The target is an Asp23/Gls24 family envelope stress response protein from Beutenbergia cavernae.

Target sequence: MPSPASRGRLVVTERALGKVVRHVLRDAPGVATSHAPRVACDIAGDRARIDVDVAIEWPRPAVEVCQAVVDALRSRLPREAGLQPDHIELTVVDVVAPAATATRRVE

Starting nanobody (numbered sequentially along the chain): QVQLQESGGGSVQAGGSLRLSCVASGSVRSIIVADWYRQAPGKQRELVAGILSDSSTAYGDFVKGRFTISRDNAKNTVYLQMDSLKPEDTAVYYCAAILLLDSGKAYPYWGHGTQVTVSS

Structure prediction before any mutation:
Amino acid sequence: MPSPASRGRLVVTERALGKVVRHVLRDAPGVATSHAPRVACDIAGDRARIDVDVAIEWPRPAVEVCQAVVDALRSRLPREAGLQPDHIELTVVDVVAPAATATRRVE
Amino acid sequence: QVQLQESGGGSVQAGGSLRLSCVASGSVRSIIVADWYRQAPGKQRELVAGILSDSSTAYGDFVKGRFTISRDNAKNTVYLQMDSLKPEDTAVYYCAAILLLDSGKAYPYWGHGTQVTVSS
Repeated sequence: MPSPASRGRLVVTERALGKVVRHVLRDAPGVATSHAPRVACDIAGDRARIDVDVAIEWPRPAVEVCQAVVDALRSRLPREAGLQPDHIELTVVDVVAPAATATRRVE
Repeated sequence: QVQLQESGGGSVQAGGSLRLSCVASGSVRSIIVADWYRQAPGKQRELVAGILSDSSTAYGDFVKGRFTISRDNAKNTVYLQMDSLKPEDTAVYYCAAILLLDSGKAYPYWGHGTQVTVSS
């Protein structure tokens, strides 16, 4: 049977990958921190499928925030986990405004 | 399949007006939030205006009341009315939106951009 140390070094678990993804989300400006993000990761060899749900802070530019998250995942996962994210699905589950009124102030 | 398409760009003299449209097409239930950006050659892309599903709006500081964002939910369309145009408004204008699809999931989309040129 392979030794525990040898097996541990050869395999990045889906749980460990999820922690890296959550770290990326925590560092991303404009991702709302009031929601725990749902993260699902599937590993096949050196490739990964990443599904994430995020909430966006209004008035941050929502699509730009989403693109920055995707870009950060694409740059950091090969470097930090040795995995190629060959599919990233980012779903927006909420756009969170400040506690102010529905109309953001003008005039 | 699902896409955003800008239209209404073109050339205009300073002081003139243009109305940009951004249409979401495909199996789109609604626009959750839409933003207009612009990018001039050699400059960073900047937020022009944004509109949320409840019609709350935001504008970049340079707008100073000259532009108005609006939406027509029945047509899945967002508009940018640009009045009192200045040569410094010359840029490619991009629509970007979070679209709620018929599947019940919401995703980010970018349009292709439309050129606005303001001559003095």

All structures and outcomes described here were computed, and none was measured.

## Candidate 1: Y109M

Y109M, in CDR3, was predicted to diminish binding relative to the starting design. Both tyrosine and methionine only grazed the target's V63. Elsewhere, the binder's Y37 gained a hydrogen bond to the backbone of target E64, and its L47 settled against target P61, so the contacts do not explain the decline.

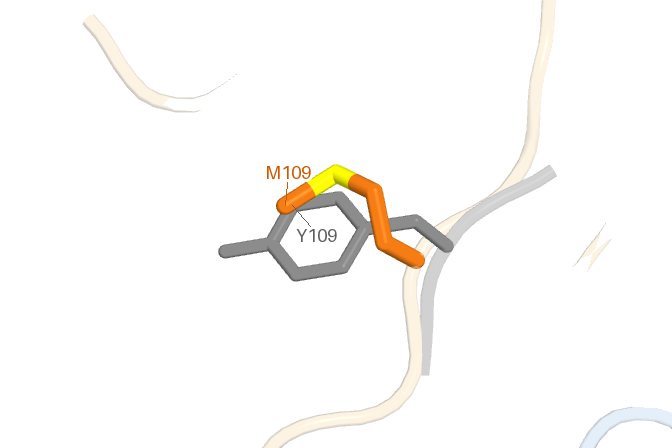
Y109M, with the old side chain in gray and the new one in orange; target residues, blue in these close-ups, are too distant to appear here. Only one of the repeated predictions is pictured each time, with dashes for its possible hydrogen bonds; a bond that most other predictions lack is treated as absent in the text.

## Candidate 2: G50F + P108H

With G50F + P108H, predicted affinity was much lower. In the starting design, G50 of CDR2 lay at the fringe of the target's W58, while P108 of CDR3 rested on the target's helical V63 and C66. The variant could not be placed reliably on the target. Either the added bulk at 50 or a polar ring on that hydrophobic patch could have been responsible.

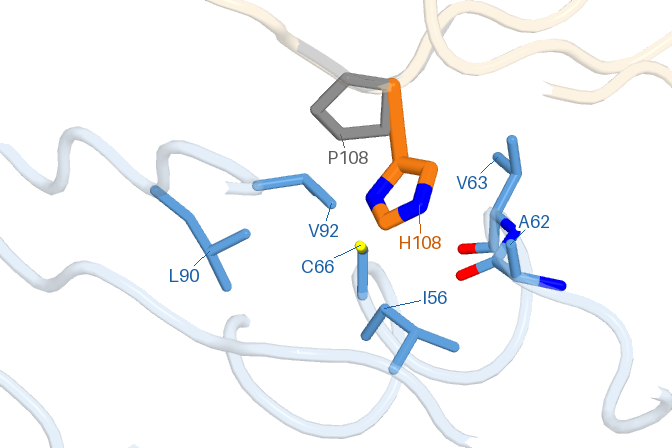
P108H laid onto the earlier design's pose, with target residues including V63, C66 and L90.

## Candidate 3: I51P + L52F

The CDR2 pair I51P + L52F was predicted to diminish binding sharply. I51 had hardly met the target, whereas L52 had leaned on its W58 and V95. No trustworthy binding mode emerged for the variant. Proline removes a backbone hydrogen bond donor and may have distorted the strand, or phenylalanine may have crowded the site.

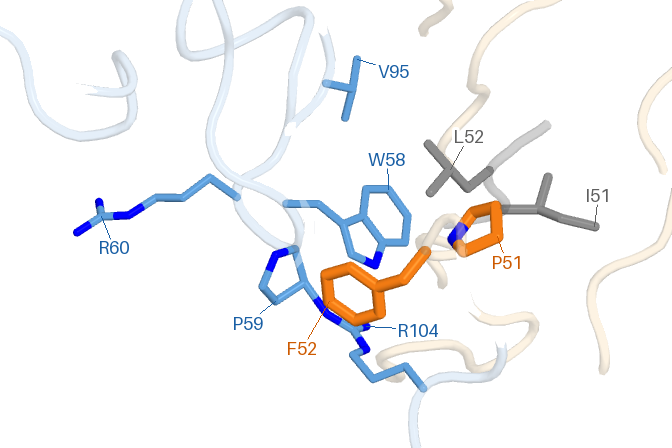
I51P + L52F laid onto the earlier design's pose, near target W58, P59, R60 and V95.

## Candidate 4: A97H

Predicted affinity was lower with A97H, at the base of CDR3. The alanine had brushed the target's V63, and histidine made no consistent contact. The binder's V33 picked up target V95, but its D35 lost a hydrogen bond to the backbone of target A62, and its Y37 stopped packing on target E64. The larger residue may have nudged its neighbours out of place.

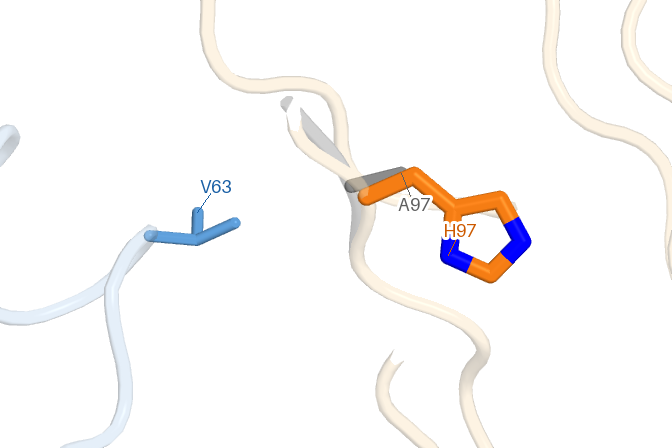
A97H beside the target's V63.

## Candidate 5: V33K

V33K, in CDR1, was predicted to diminish binding greatly. Valine had sat against the target's W58, and with lysine the model found no dependable arrangement of the complex. A long, charged side chain is probably a poor substitute for a compact hydrophobic one here, since burying a charge is costly without a partner.

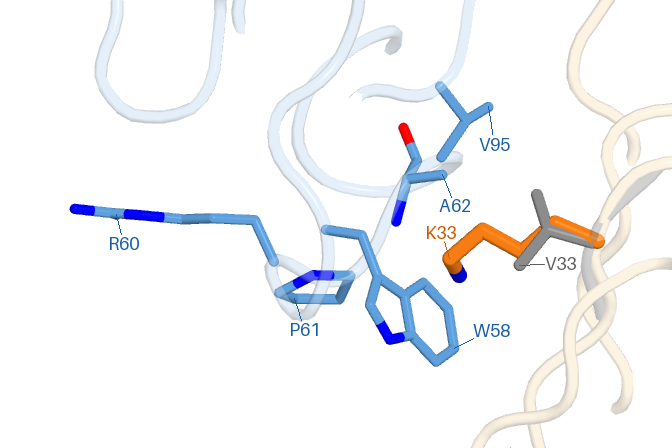
V33K laid onto the earlier design's pose, among target W58, R60, P61, A62 and V95.

## Candidate 6: G50W + Y59W

For G50W + Y59W, both in CDR2, predicted affinity was lower. Tryptophan at 50 reached the target's W58 and P59, a loop that glycine had scarcely touched. At binder position 59, however, tyrosine's contact with target V106 disappeared with nothing stable in its place. Filling space beside the loop was not enough, although the cost cannot be assigned to either change.

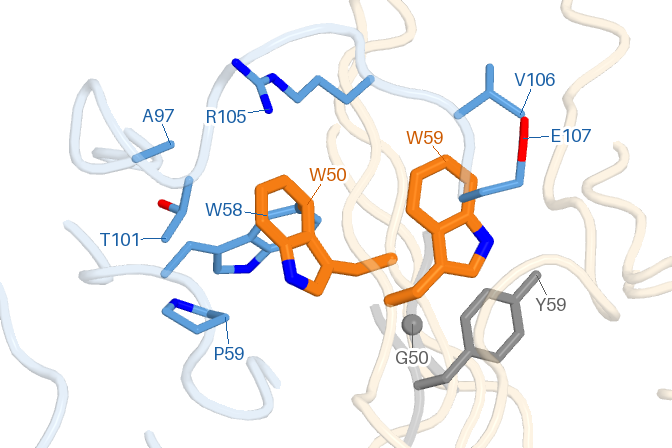
G50W + Y59W, with target residues including W58, P59 and V106.

## Candidate 7: Y107W

Y107W, in CDR3, made predicted affinity far lower. Tyrosine had lain against the target's strand residue E89 and hydrogen bonded to it. The tryptophan variant's position on the target was uncertain. Its wide double ring may not fit along this strand, where the neighbouring binder residue A106 pairs backbone to backbone with target V92.

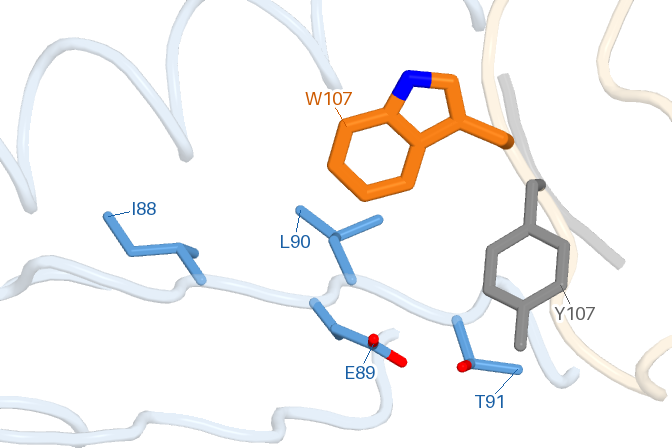
Y107W next to target I88, E89, L90 and T91.

## Candidate 8: Y107H

Y107H was predicted to boost binding. Histidine gave up the hydrogen bond to the target's E89 but still packed against that residue, added contact with T91 and hydrogen bonded to the backbone of L90. The binder's D35 also came to rest on target P61.

Taken with the tryptophan result, this suggests that a small polar ring can sit closer to the strand and use its exposed backbone. Y107H was carried forward, and this candidate became the working design.

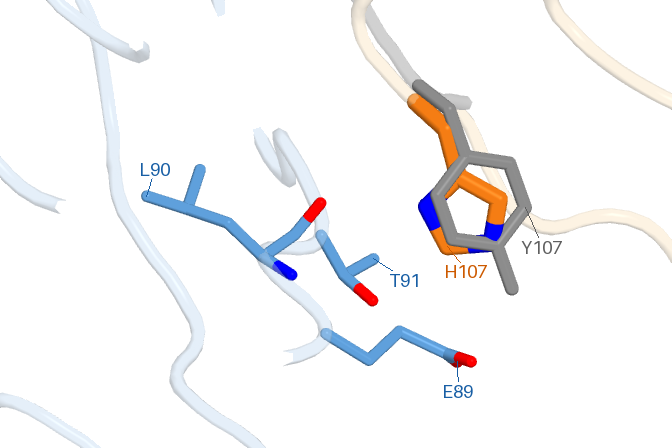
Y107H alongside target E89, L90 and T91.

## Candidate 9: S56F + Y109W

S56F + Y109W left predicted affinity about level with the working design. In CDR2, serine had been only marginally in touch with the target's W58, while phenylalanine packed on target W58, A97 and T101. Tryptophan at 109 stayed as peripheral to target V63 as tyrosine had been. The extra contact brought no net benefit, or the two changes offset each other, and neither was kept.

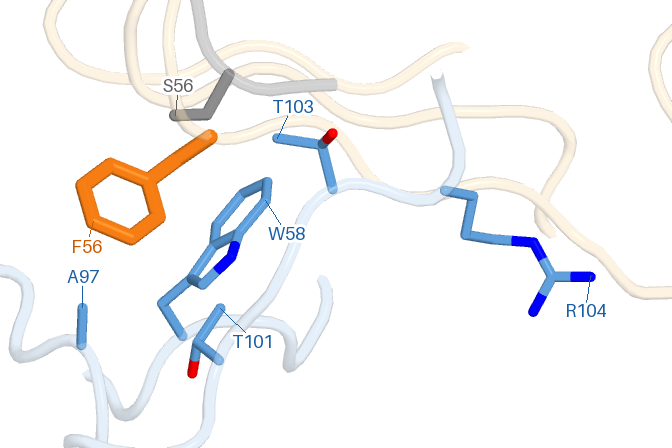
S56F, with target residues including W58, A97 and T101.

## Candidate 10: A58K

Predicted affinity was higher with A58K, in CDR2. In the working design, alanine only skimmed the target's W58 and P59. Lysine packed on both and hydrogen bonded to the backbone of target P59 and R60. The binder's W110 gained contact with target E64, while its D35 lost contact with target P61.

Lysine plausibly suits this loop because its hydrocarbon stem can lie along the rings while its amino group reaches backbone carbonyls. A58K joined Y107H in the working design.

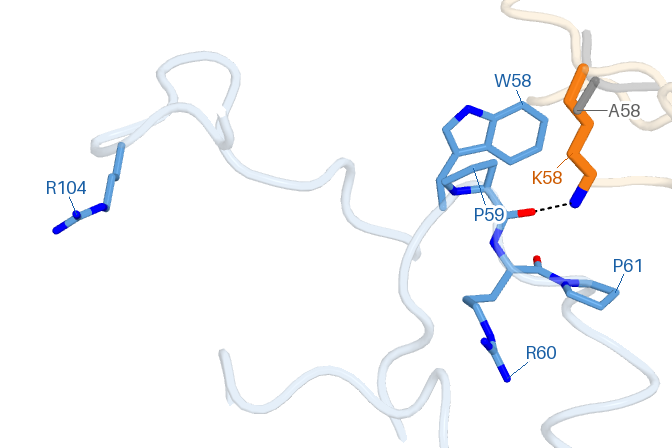
A58K by the target's W58, P59, R60 and P61.

## Candidate 11: D35N + I98A

D35N + I98A was predicted to diminish binding severely. D35 in CDR1 had accepted a hydrogen bond from the backbone of target A62, and I98 in CDR3 had covered target A62, V63 and V92. No convincing complex was obtained for the variant. Asparagine drops a negative charge that probably suits the start of the target's helix, and alanine removes hydrophobic bulk. Either loss could account for the result.

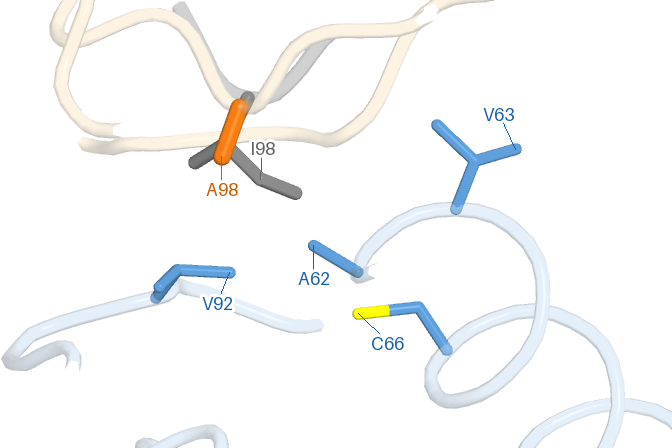
I98A facing target A62, V63, C66 and V92.

## Candidate 12: L52N + P108F

Together, L52N + P108F were predicted to boost binding. Asparagine at 52 kept leucine's contact with target W58 but let go of V95. At 108, proline had touched only the target's V63 and C66, whereas phenylalanine also reached Q67, V70 and L90, bridging helix and strand.

The surrounding contacts shifted too. The binder's V33 gained target A62 and V95, and its D35 added a hydrogen bond to the backbone of target V63. Meanwhile, binder I98 lost target A62 and V63, and binder K105 lost target T91. The broader hydrophobic coverage at 108 is an appealing explanation, but neither change was tested alone. Both entered the working design.

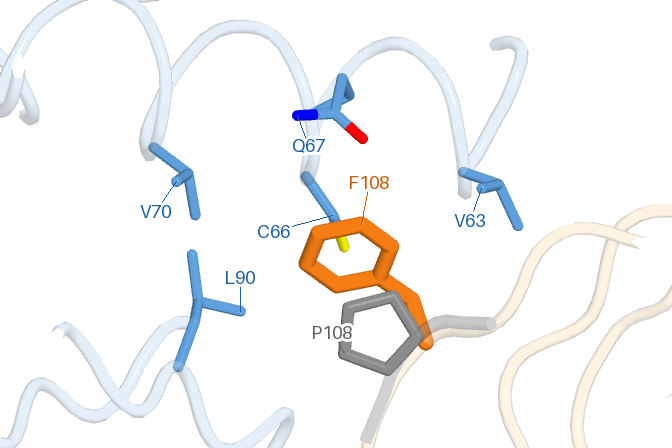
P108F with target V63, C66, Q67, V70 and L90.

## Candidate 13: I98Y

With I98Y, predicted affinity was much lower than for the working design. Isoleucine had been packing on the target's V92, and the tyrosine variant had no well-defined docking position. The space between the target's helix and strand is probably too tight for a long aromatic side chain with a polar tip.

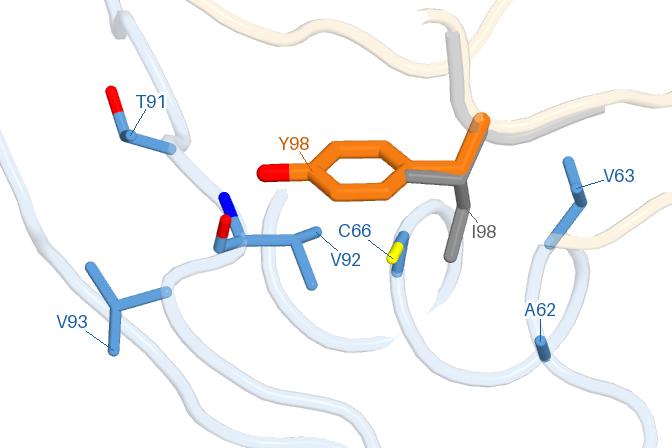
I98Y laid onto the earlier design's pose, with target residues including A62, V63, C66 and V92.

## Candidate 14: N52E + Y59N

N52E + Y59N was predicted to diminish binding. Glutamate touched the target's W58, as asparagine had, and binder position 59 had no lasting target contact before or after. The binder's W110 gained contact with target E64, but its S56 lost a hydrogen bond to target W58. That loss may have mattered, though either change could have caused it by unsettling CDR2.

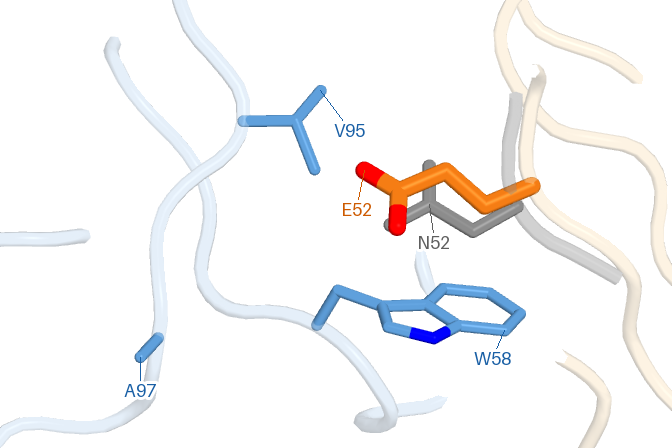
N52E near target W58, V95 and A97.

## Candidate 15: F108L

F108L alone made predicted affinity far lower. Leucine retained the target's V63 and C66 but fell short of Q67, V70 and L90. Two hydrogen bonds to the target's backbone also went, from binder D35 to V63 and from binder H107 to L90. The binder's V33 lost target A62, although its Y37 gained target V63.

Hydrophobicity was evidently not sufficient here. Phenylalanine's size and flat shape seem to fill the site and steady the neighbouring contacts.

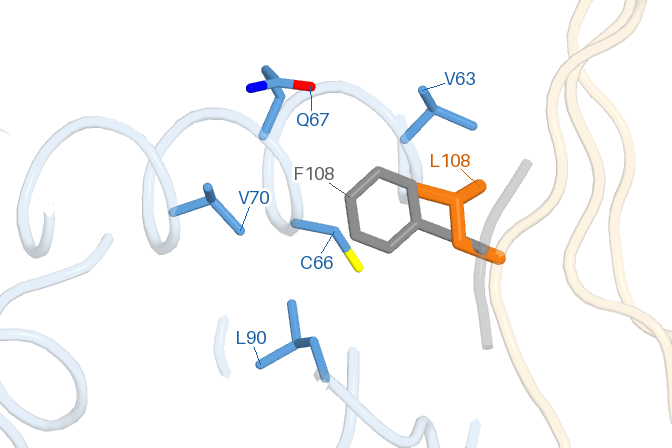
F108L with the target's V63, C66, Q67, V70 and L90.

## Candidate 16: S56L + F108H

Predicted affinity was lower for S56L + F108H. Leucine at 56 traded serine's hydrogen bond to target W58 for contact with target A102, and histidine at 108 reached only target V63 and C66. The binder's D35 and Y37 lost hydrogen bonds to the backbone of target V63 and E64, respectively, and its V33 lost target A62. In return, binder I98 regained target A62 and V63, and binder W110 touched target E64.

The smaller footprint at 108 echoed F108L, but the contacts do not show why this pair suffered less. Neither change was kept.

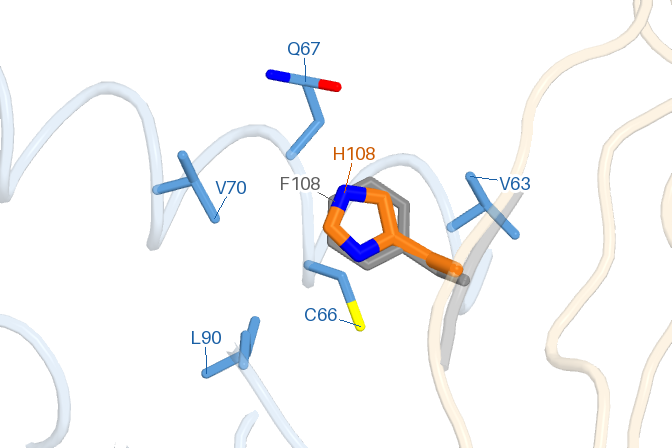
F108H with target V63, C66, Q67, V70 and L90.

## The final design and the target's preferences

The best design overall was candidate 12, carrying L52N + A58K + Y107H + P108F. Its interface was modelled with confidence, and its predicted affinity was far higher than the starting nanobody's.

Final sequence: QVQLQESGGGSVQAGGSLRLSCVASGSVRSIIVADWYRQAPGKQRELVAGINSDSSTKYGDFVKGRFTISRDNAKNTVYLQMDSLKPEDTAVYYCAAILLLDSGKAHFYWGHGTQVTVSS

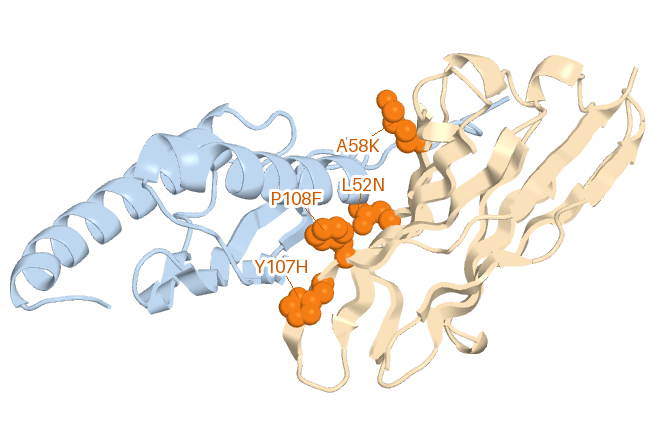
The whole final complex, with the target in pale blue, the binder in pale orange and the side chains that differ from the start as orange spheres.

On the target's helix, the predictions favor phenylalanine at binder position 108, spanning V63, C66, Q67 and V70 and reaching the strand's L90. Binder A96 and W110 also cover V63. Polar partners complete this face, with binder D35 bonding to the backbone of A62 and V63, and binder R45 forming a salt bridge with E64.

Along the target's strand, they favor a small polar ring, histidine, at 107 and a medium-sized aliphatic residue, isoleucine, at 98. These flank the salt bridge from binder K105 to target E89 and the backbone pairing of binder A106 with target V92.

Around the target's W58 loop, they favor compact hydrophobic valine at 33 and lysine at 58, although the final model retained only that lysine's packing on target P59. Small polar N52 and S56 are compatible with this loop.

The changes to avoid are lysine at 33, bulky aromatics such as tyrosine at 98 or tryptophan at 107, histidine at 97, methionine at 109, and shrinking F108. Large rings at 50 are also suspect, though they were only tested alongside other changes.